# Minibinder design against copper resistance protein C

The target is copper resistance protein C from Methylococcales. The site is a face of strands and adjoining loops, bearing several arginines among hydrophobic and polar side chains.

Target sequence: MATKRLLLFWLATLLPLWAQAHAILVEANPAPKSVIKVSEAPREIWLRFDAGVGERYLALAVIDRSRKKRVDAKDADRDFTDPSIVRASFKEPLQPGKYMVRYRVQSADTHIITGRFQFTVVEDDQ

Starting design, a helical minibinder of 74 residues: MSREELRRRLGRLRRRDPERFRRLKRDYLEQVAQNGYPPRSNRRVTLDVLGTMAIENDVPEEELDAFLEIVEEA

A model of the two together, with the target as the first chain:
Amino acid sequence: MATKRLLLFWLATLLPLWAQAHAILVEANPAPKSVIKVSEAPREIWLRFDAGVGERYLALAVIDRSRKKRVDAKDADRDFTDPSIVRASFKEPLQPGKYMVRYRVQSADTHIITGRFQFTVVEDDQ
Amino acid sequence: MSREELRRRLGRLRRRDPERFRRLKRDYLEQVAQNGYPPRSNRRVTLDVLGTMAIENDVPEEELDAFLEIVEEA
């Protein structure tokens, strides 16, 4: 009686998840939309997905939008111990400015996942 | 910028680093085969790899959005 409607209800809720069923970004540092004091800015970026990503098919770039230049060291790689994490280092300490992160990975289900987010680095308080 | 010019610029990425293109394509196809998914068309694989190479290169941000839009529309 209710079982058939519950199955259809579950299928309807799965359709949006299936449309986003590829590896979804679930955590990052620097985090999306975050504001970080320059003295606390990290020397690397890492992204965590909700599923494993392909070891050799990945790209991660960080652009300083204020200076229009790429600031990651072009060393993006999957974490040695956690296949859901991609890391890259920054060439130099981050300066105050607005940053764009772009990523493109192949998820375990072989779909290509592309995304982007921004974060901001600000001067420390005087 | 026209779509034809954008496609020519995507082609230059492939010619600039043909070894990287071949390795990305190999890695792409290996993961597809290992997971038992149906084969992808050569055009789809090529566009996906070029999109990844565009992120890896120093492509201006405004061009990168346009490149990825072309890749994803195909």

All complexes here are modeled, and the binding outcomes drawn from them are predictions, not measurements. Each step makes substitutions in the current lead, the best binder so far.

## Step 1

Asp48→Tyr/Val49→Pro brings a large loss of predicted affinity, and no reliable pose emerges. In the starting design, both residues hydrogen-bond through their backbone to the target's Tyr57, and Asp48 forms a salt bridge with the target's Arg104. Tyrosine removes that charge and proline may distort helix 3, so either could be responsible.

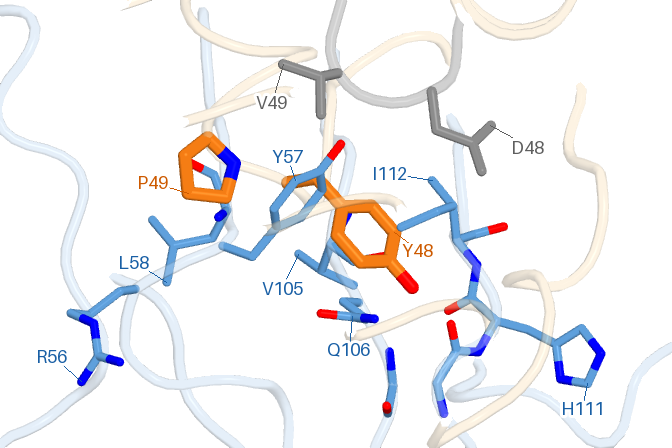
Asp48→Tyr/Val49→Pro superimposed near the target's Tyr57, Gln106 and Ile112, with old side chains gray, new ones orange and target residues blue. Dashes in these pictures mark polar contacts in a single prediction; the description keeps to bonds found in a majority of the models.

## Step 2

Against the current lead, Tyr37→Lys is predicted to bind more strongly, and it is kept. The loop tyrosine rests on the target's Asp109 and Thr110, while lysine only grazes them, though its charge may suit the nearby aspartate. Elsewhere, binder Asp58 gains a salt bridge to target Arg70, and binder Glu72 loses one to Arg104.

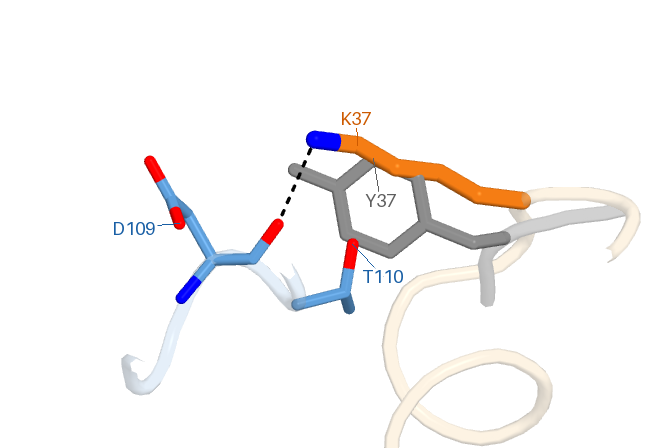
Tyr37→Lys beside the target's Asp109 and Thr110.

## Step 3

In the Glu61→Leu/Leu64→Tyr variant, modeled recognition of the target is much poorer. Glu61 in helix 4 forms a salt bridge with the target's Arg65, which leucine cannot replace. The pose shifts, and both new side chains lie against the target's Arg102, already the partner of Leu64. Lost charge and added bulk are both plausible causes.

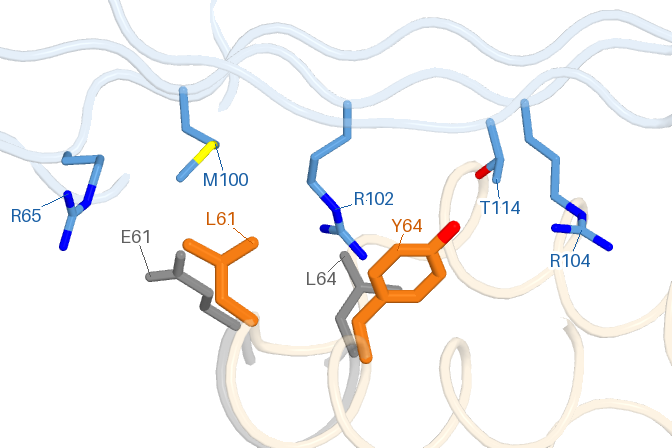
Glu61→Leu/Leu64→Tyr in an overlay with the target's Arg65, Met100 and Arg102.

## Step 4

For the binder carrying Gly51→Leu/Leu68→Phe, predicted association is strongly disfavored relative to the current lead. Gly51 in helix 3 and Leu68 in helix 4 both lightly brush the target's Arg104, and Leu68 also its Arg102. With both enlarged, the model finds no dependable placement, suggesting limited room.

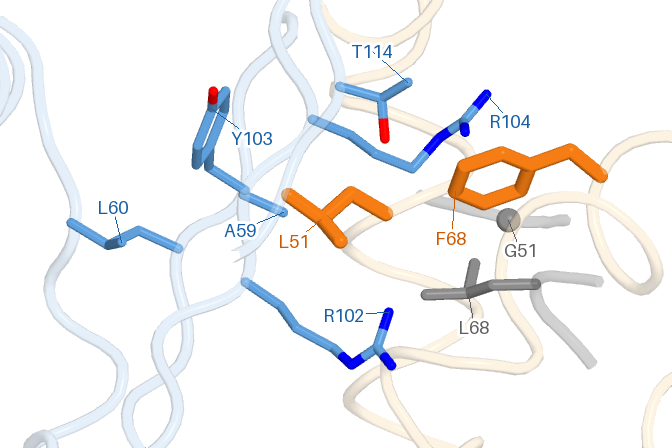
Gly51→Leu/Leu68→Phe superimposed near the target's Ala59, Arg102 and Arg104.

## Step 5

The affinity of Leu24→Lys/Val32→Tyr/Asn57→Ala is estimated to be higher than the current lead's, and all three substitutions carry forward. Each position keeps its target partner: Lys24 lies against Tyr57, Tyr32 against Thr110, and the Ala57 backbone bonds to Arg70. Binder Gln31 moves its hydrogen bond from the target's Ser107 backbone to that of Ala108, and binder Asp58 loses its bridge to Arg70. No single substitution can be credited.

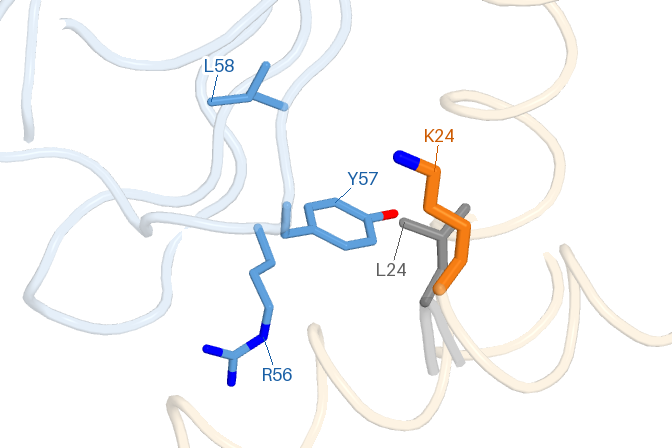
Leu24→Lys beside the target's Arg56, Tyr57 and Leu58.

## Step 6

Tyr28→His/Glu56→Asp/Val71→Asn causes a steep drop in predicted affinity, leaving the pose uncertain. Tyr28 in helix 2 sits against the target's Tyr57, Gln106 and Ile112, a patch that the smaller, more polar histidine may fill poorly. However, the other changes may contribute: the Glu56 backbone bonds to the target's Arg70, and Val71 skims its Arg104.

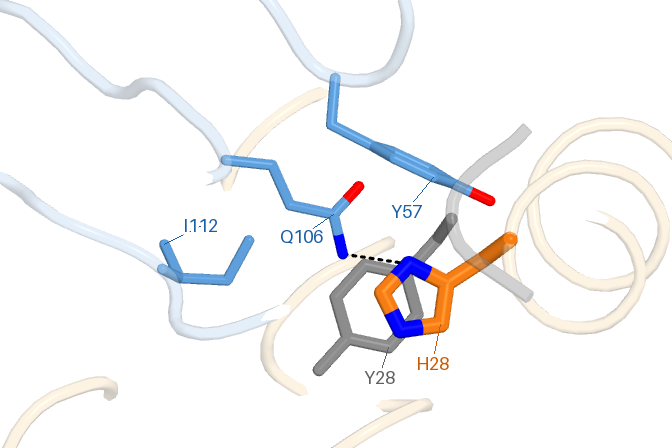
Tyr28→His with the target's Tyr57, Gln106 and Ile112.

## Step 7

Compared with the current lead, Arg40→Pro is stronger in the prediction and replaces it. Neither this loop arginine nor the proline touches the target consistently, so contacts do not explain the gain. Proline might stiffen the loop, or removing a positive charge might help near an arginine-rich surface.

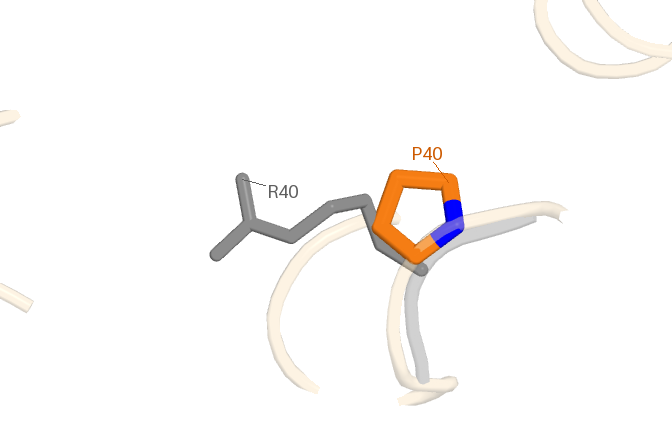
Arg40→Pro, with no target residue near enough to be drawn.

## Step 8

With Glu30→Tyr/Asn35→His/Thr52→Trp, predicted recognition is far poorer, and the binder has no credible pose. In the current lead, Thr52 hydrogen-bonds to the target's Tyr57 and Arg104, Asn35 bonds to the target's Ala108 backbone, and Glu30 has no lasting contact. Tryptophan probably crowds the space threonine occupies, but its effect is not isolated.

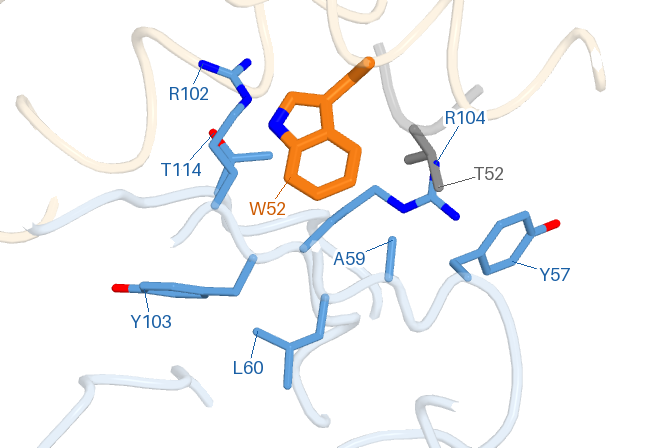
Thr52→Trp among the target's Tyr57, Ala59 and Arg104.

## Step 9

For Asp27→Ala/Gln31→Ala, modeled association is favored over the current lead, and the pair is retained. Helix 2 gives up a salt bridge to the target's Arg56 and a hydrogen bond to its Ala108 backbone, yet the alanines still touch Arg56 and Thr110, respectively. Binder Thr52 gains packing against target Arg104, while binder Tyr28 loses packing against Gln106. Small, helix-favoring side chains may seat the helix well enough to outweigh the lost polar bonds.

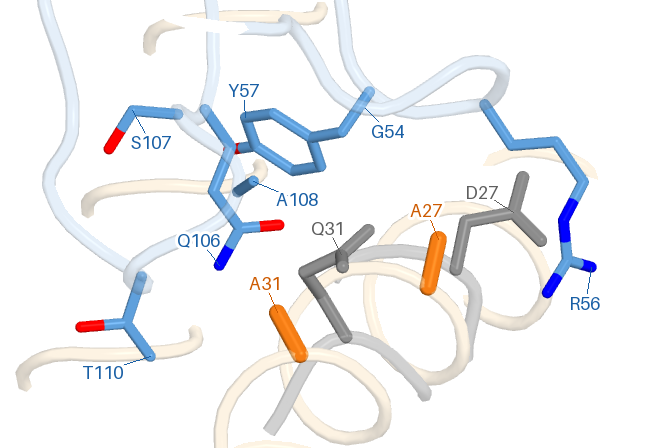
Asp27→Ala/Gln31→Ala facing the target's Arg56, Ala108 and Thr110.

## Step 10

The Ala33→Arg/Gly51→Leu/Glu56→Ala variant's affinity is estimated to be far below the current lead's, with no trustworthy pose. Ala33 makes no regular target contact, and Glu56 reaches the target's Arg70 through its backbone. As in step 4, leucine beside the target's Arg104 is a suspect.

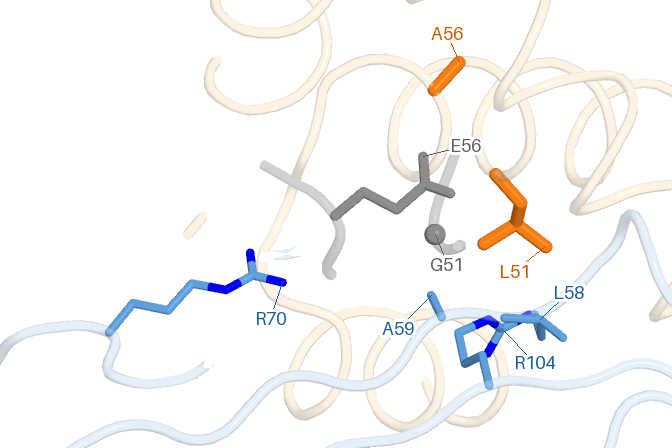
Gly51→Leu/Glu56→Ala superimposed near the target's Ala59, Arg70 and Arg104.

## Step 11

Glu56→Ala/Asp58→Gly/Leu68→Phe gives a large predicted loss in affinity. The binder adopts another pose, without the backbone bond from position 56 to target Arg70 or the salt bridge from Asp58 to target Lys74. Position 68 trades the target's Arg102 for Arg104. Removing two acids may weaken attraction to this basic surface.

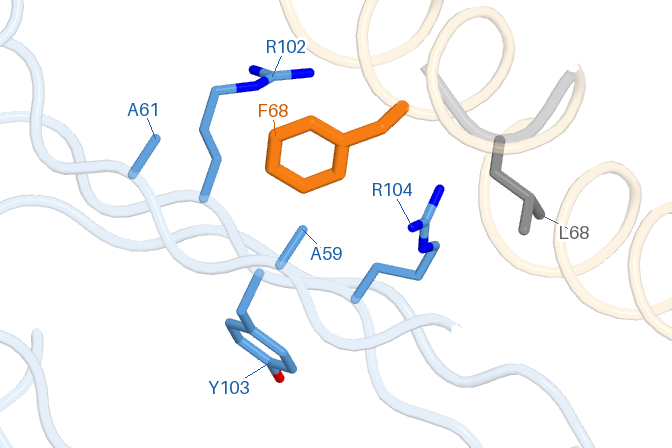
Leu68→Phe in an overlay with the target's Arg102, Tyr103 and Arg104.

## Step 12

Set against the current lead, Gly51→Leu alone is predicted to be much weaker. No convincing pose remains. Glycine's faint contact with the target's Arg104 probably marks a close approach of helix 3 that cannot accommodate leucine. This substitution could by itself account for steps 4 and 10.

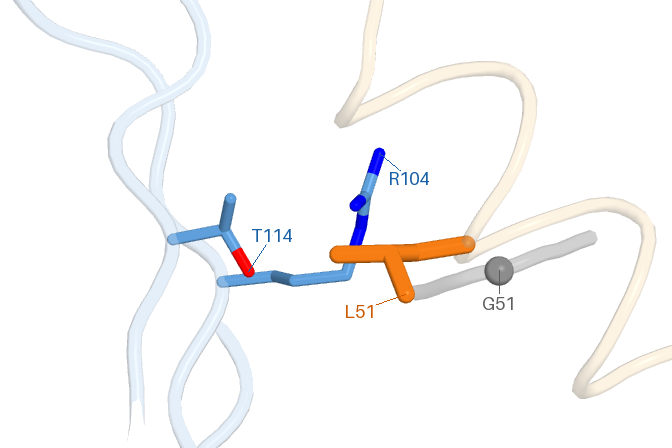
Gly51→Leu superimposed near the target's Arg104 and Thr114.

## Step 13

In the Val45→Ala/Leu68→Phe variant, computed recognition is much worse. Position 45 has no persistent target contact either way, while Phe68 keeps the target's Arg102 and adds Arg104. However, the binder's Lys24, Ile55 and Glu61 lose packing against the target's Tyr57, Ala61 and Ile63, respectively. The ring may lever the surfaces apart, although Ala45 could also unsettle the binder's fold.

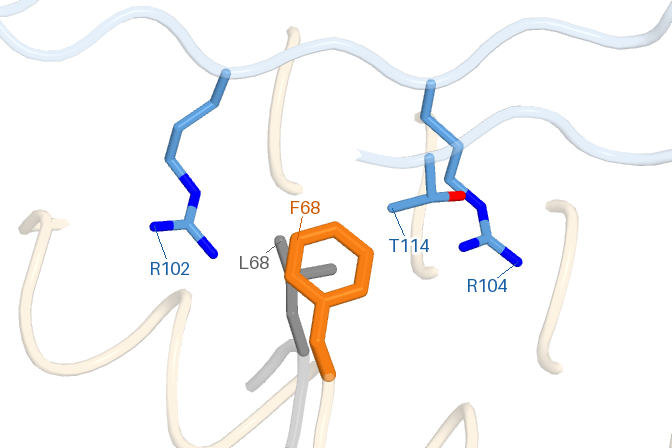
Leu68→Phe against the target's Arg102, Arg104 and Thr114.

## Step 14

For the binder carrying Glu56→Ile, predicted association is on par with the current lead, which stays in place. Isoleucine preserves the backbone bond to the target's Arg70 and adds packing on its Ala59, while binder Thr52 loses packing on target Arg104. A negative charge at position 56 therefore appears dispensable.

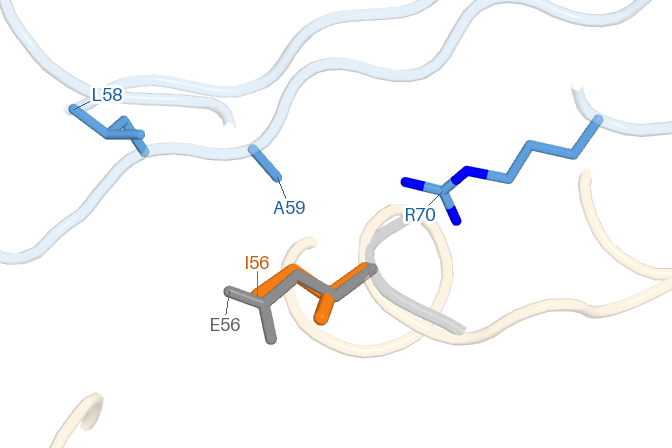
Glu56→Ile beside the target's Leu58, Ala59 and Arg70.

## Step 15

The affinity of Ala33→Arg/Glu56→Ala/Asp58→Gly is estimated to be much lower than the current lead's. The binder docks differently: Arg33 finds no stable partner, and the links from positions 56 and 58 to the target's Arg70 and Lys74 disappear. Given step 14, the charge of Asp58 seems the likelier of the two to matter.

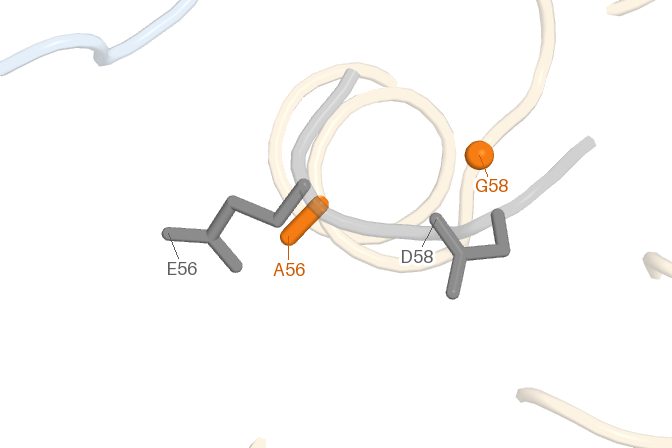
Glu56→Ala/Asp58→Gly in an overlay, with no target residue within drawing range.

## Step 16

Asp58→Gly/Leu68→Phe sharply reduces predicted affinity. The salt bridge to the target's Lys74 is lost, and in a different pose Phe68 leaves the target's Arg102 for Arg104, Ile112 and Thr114. Every variant with Gly58 changes pose, suggesting that aspartate anchors this loop, though neither substitution is tested alone.

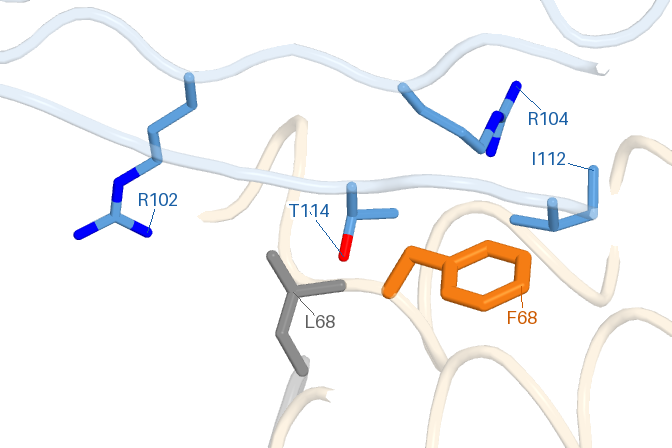
Leu68→Phe with the target's Arg102, Arg104, Ile112 and Thr114.

## The final design

The best design overall comes from step 9 and carries Leu24→Lys/Asp27→Ala/Gln31→Ala/Val32→Tyr/Tyr37→Lys/Arg40→Pro/Asn57→Ala. It is predicted to bind far better than the starting design, with a confidently modeled interface.

Final sequence: MSREELRRRLGRLRRRDPERFRRKKRAYLEAYAQNGKPPPSNRRVTLDVLGTMAIEADVPEEELDAFLEIVEEA

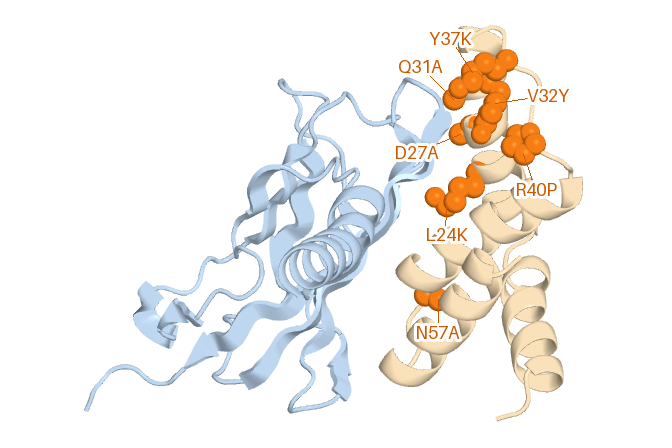
The final complex, with the target pale blue, the binder pale orange and side chains that differ from the start as orange spheres.

## What this target wants from a binder

The predictions favor a close-fitting helix 3, with glycine at binder position 51, a small hydrogen-bonding Thr52 between the target's Tyr57 and Arg104, and hydrophobic Ile55 across the strands. Backbone bonds from binder positions 55 to 57 hold the target's Arg70, and position 56 accepts glutamate or isoleucine.

In the final model, binder acids meet the target's basic residues: Glu30 with Arg56, Asp48 and Glu72 with Arg104, Asp58 with Lys74, Glu61 with Arg65, and Asp65 with Arg102 and Arg116. Not every salt bridge is needed, as the loss of binder Asp27 shows.

Along helix 2 and the following loop, the favored binder keeps aromatic Tyr28 against the target's Tyr57 and Ile112, with alanines at 27 and 31 and proline at 40. Its Asn35 and Lys37 hydrogen-bond to the target's Ala108–Thr110 stretch.

The predictions argue most clearly against leucine at binder position 51. With less certainty, because these changes come only in combinations, they also disfavor large aromatics at 52, 64 and 68, proline at 49, and removing the acids at 48, 58 and 61.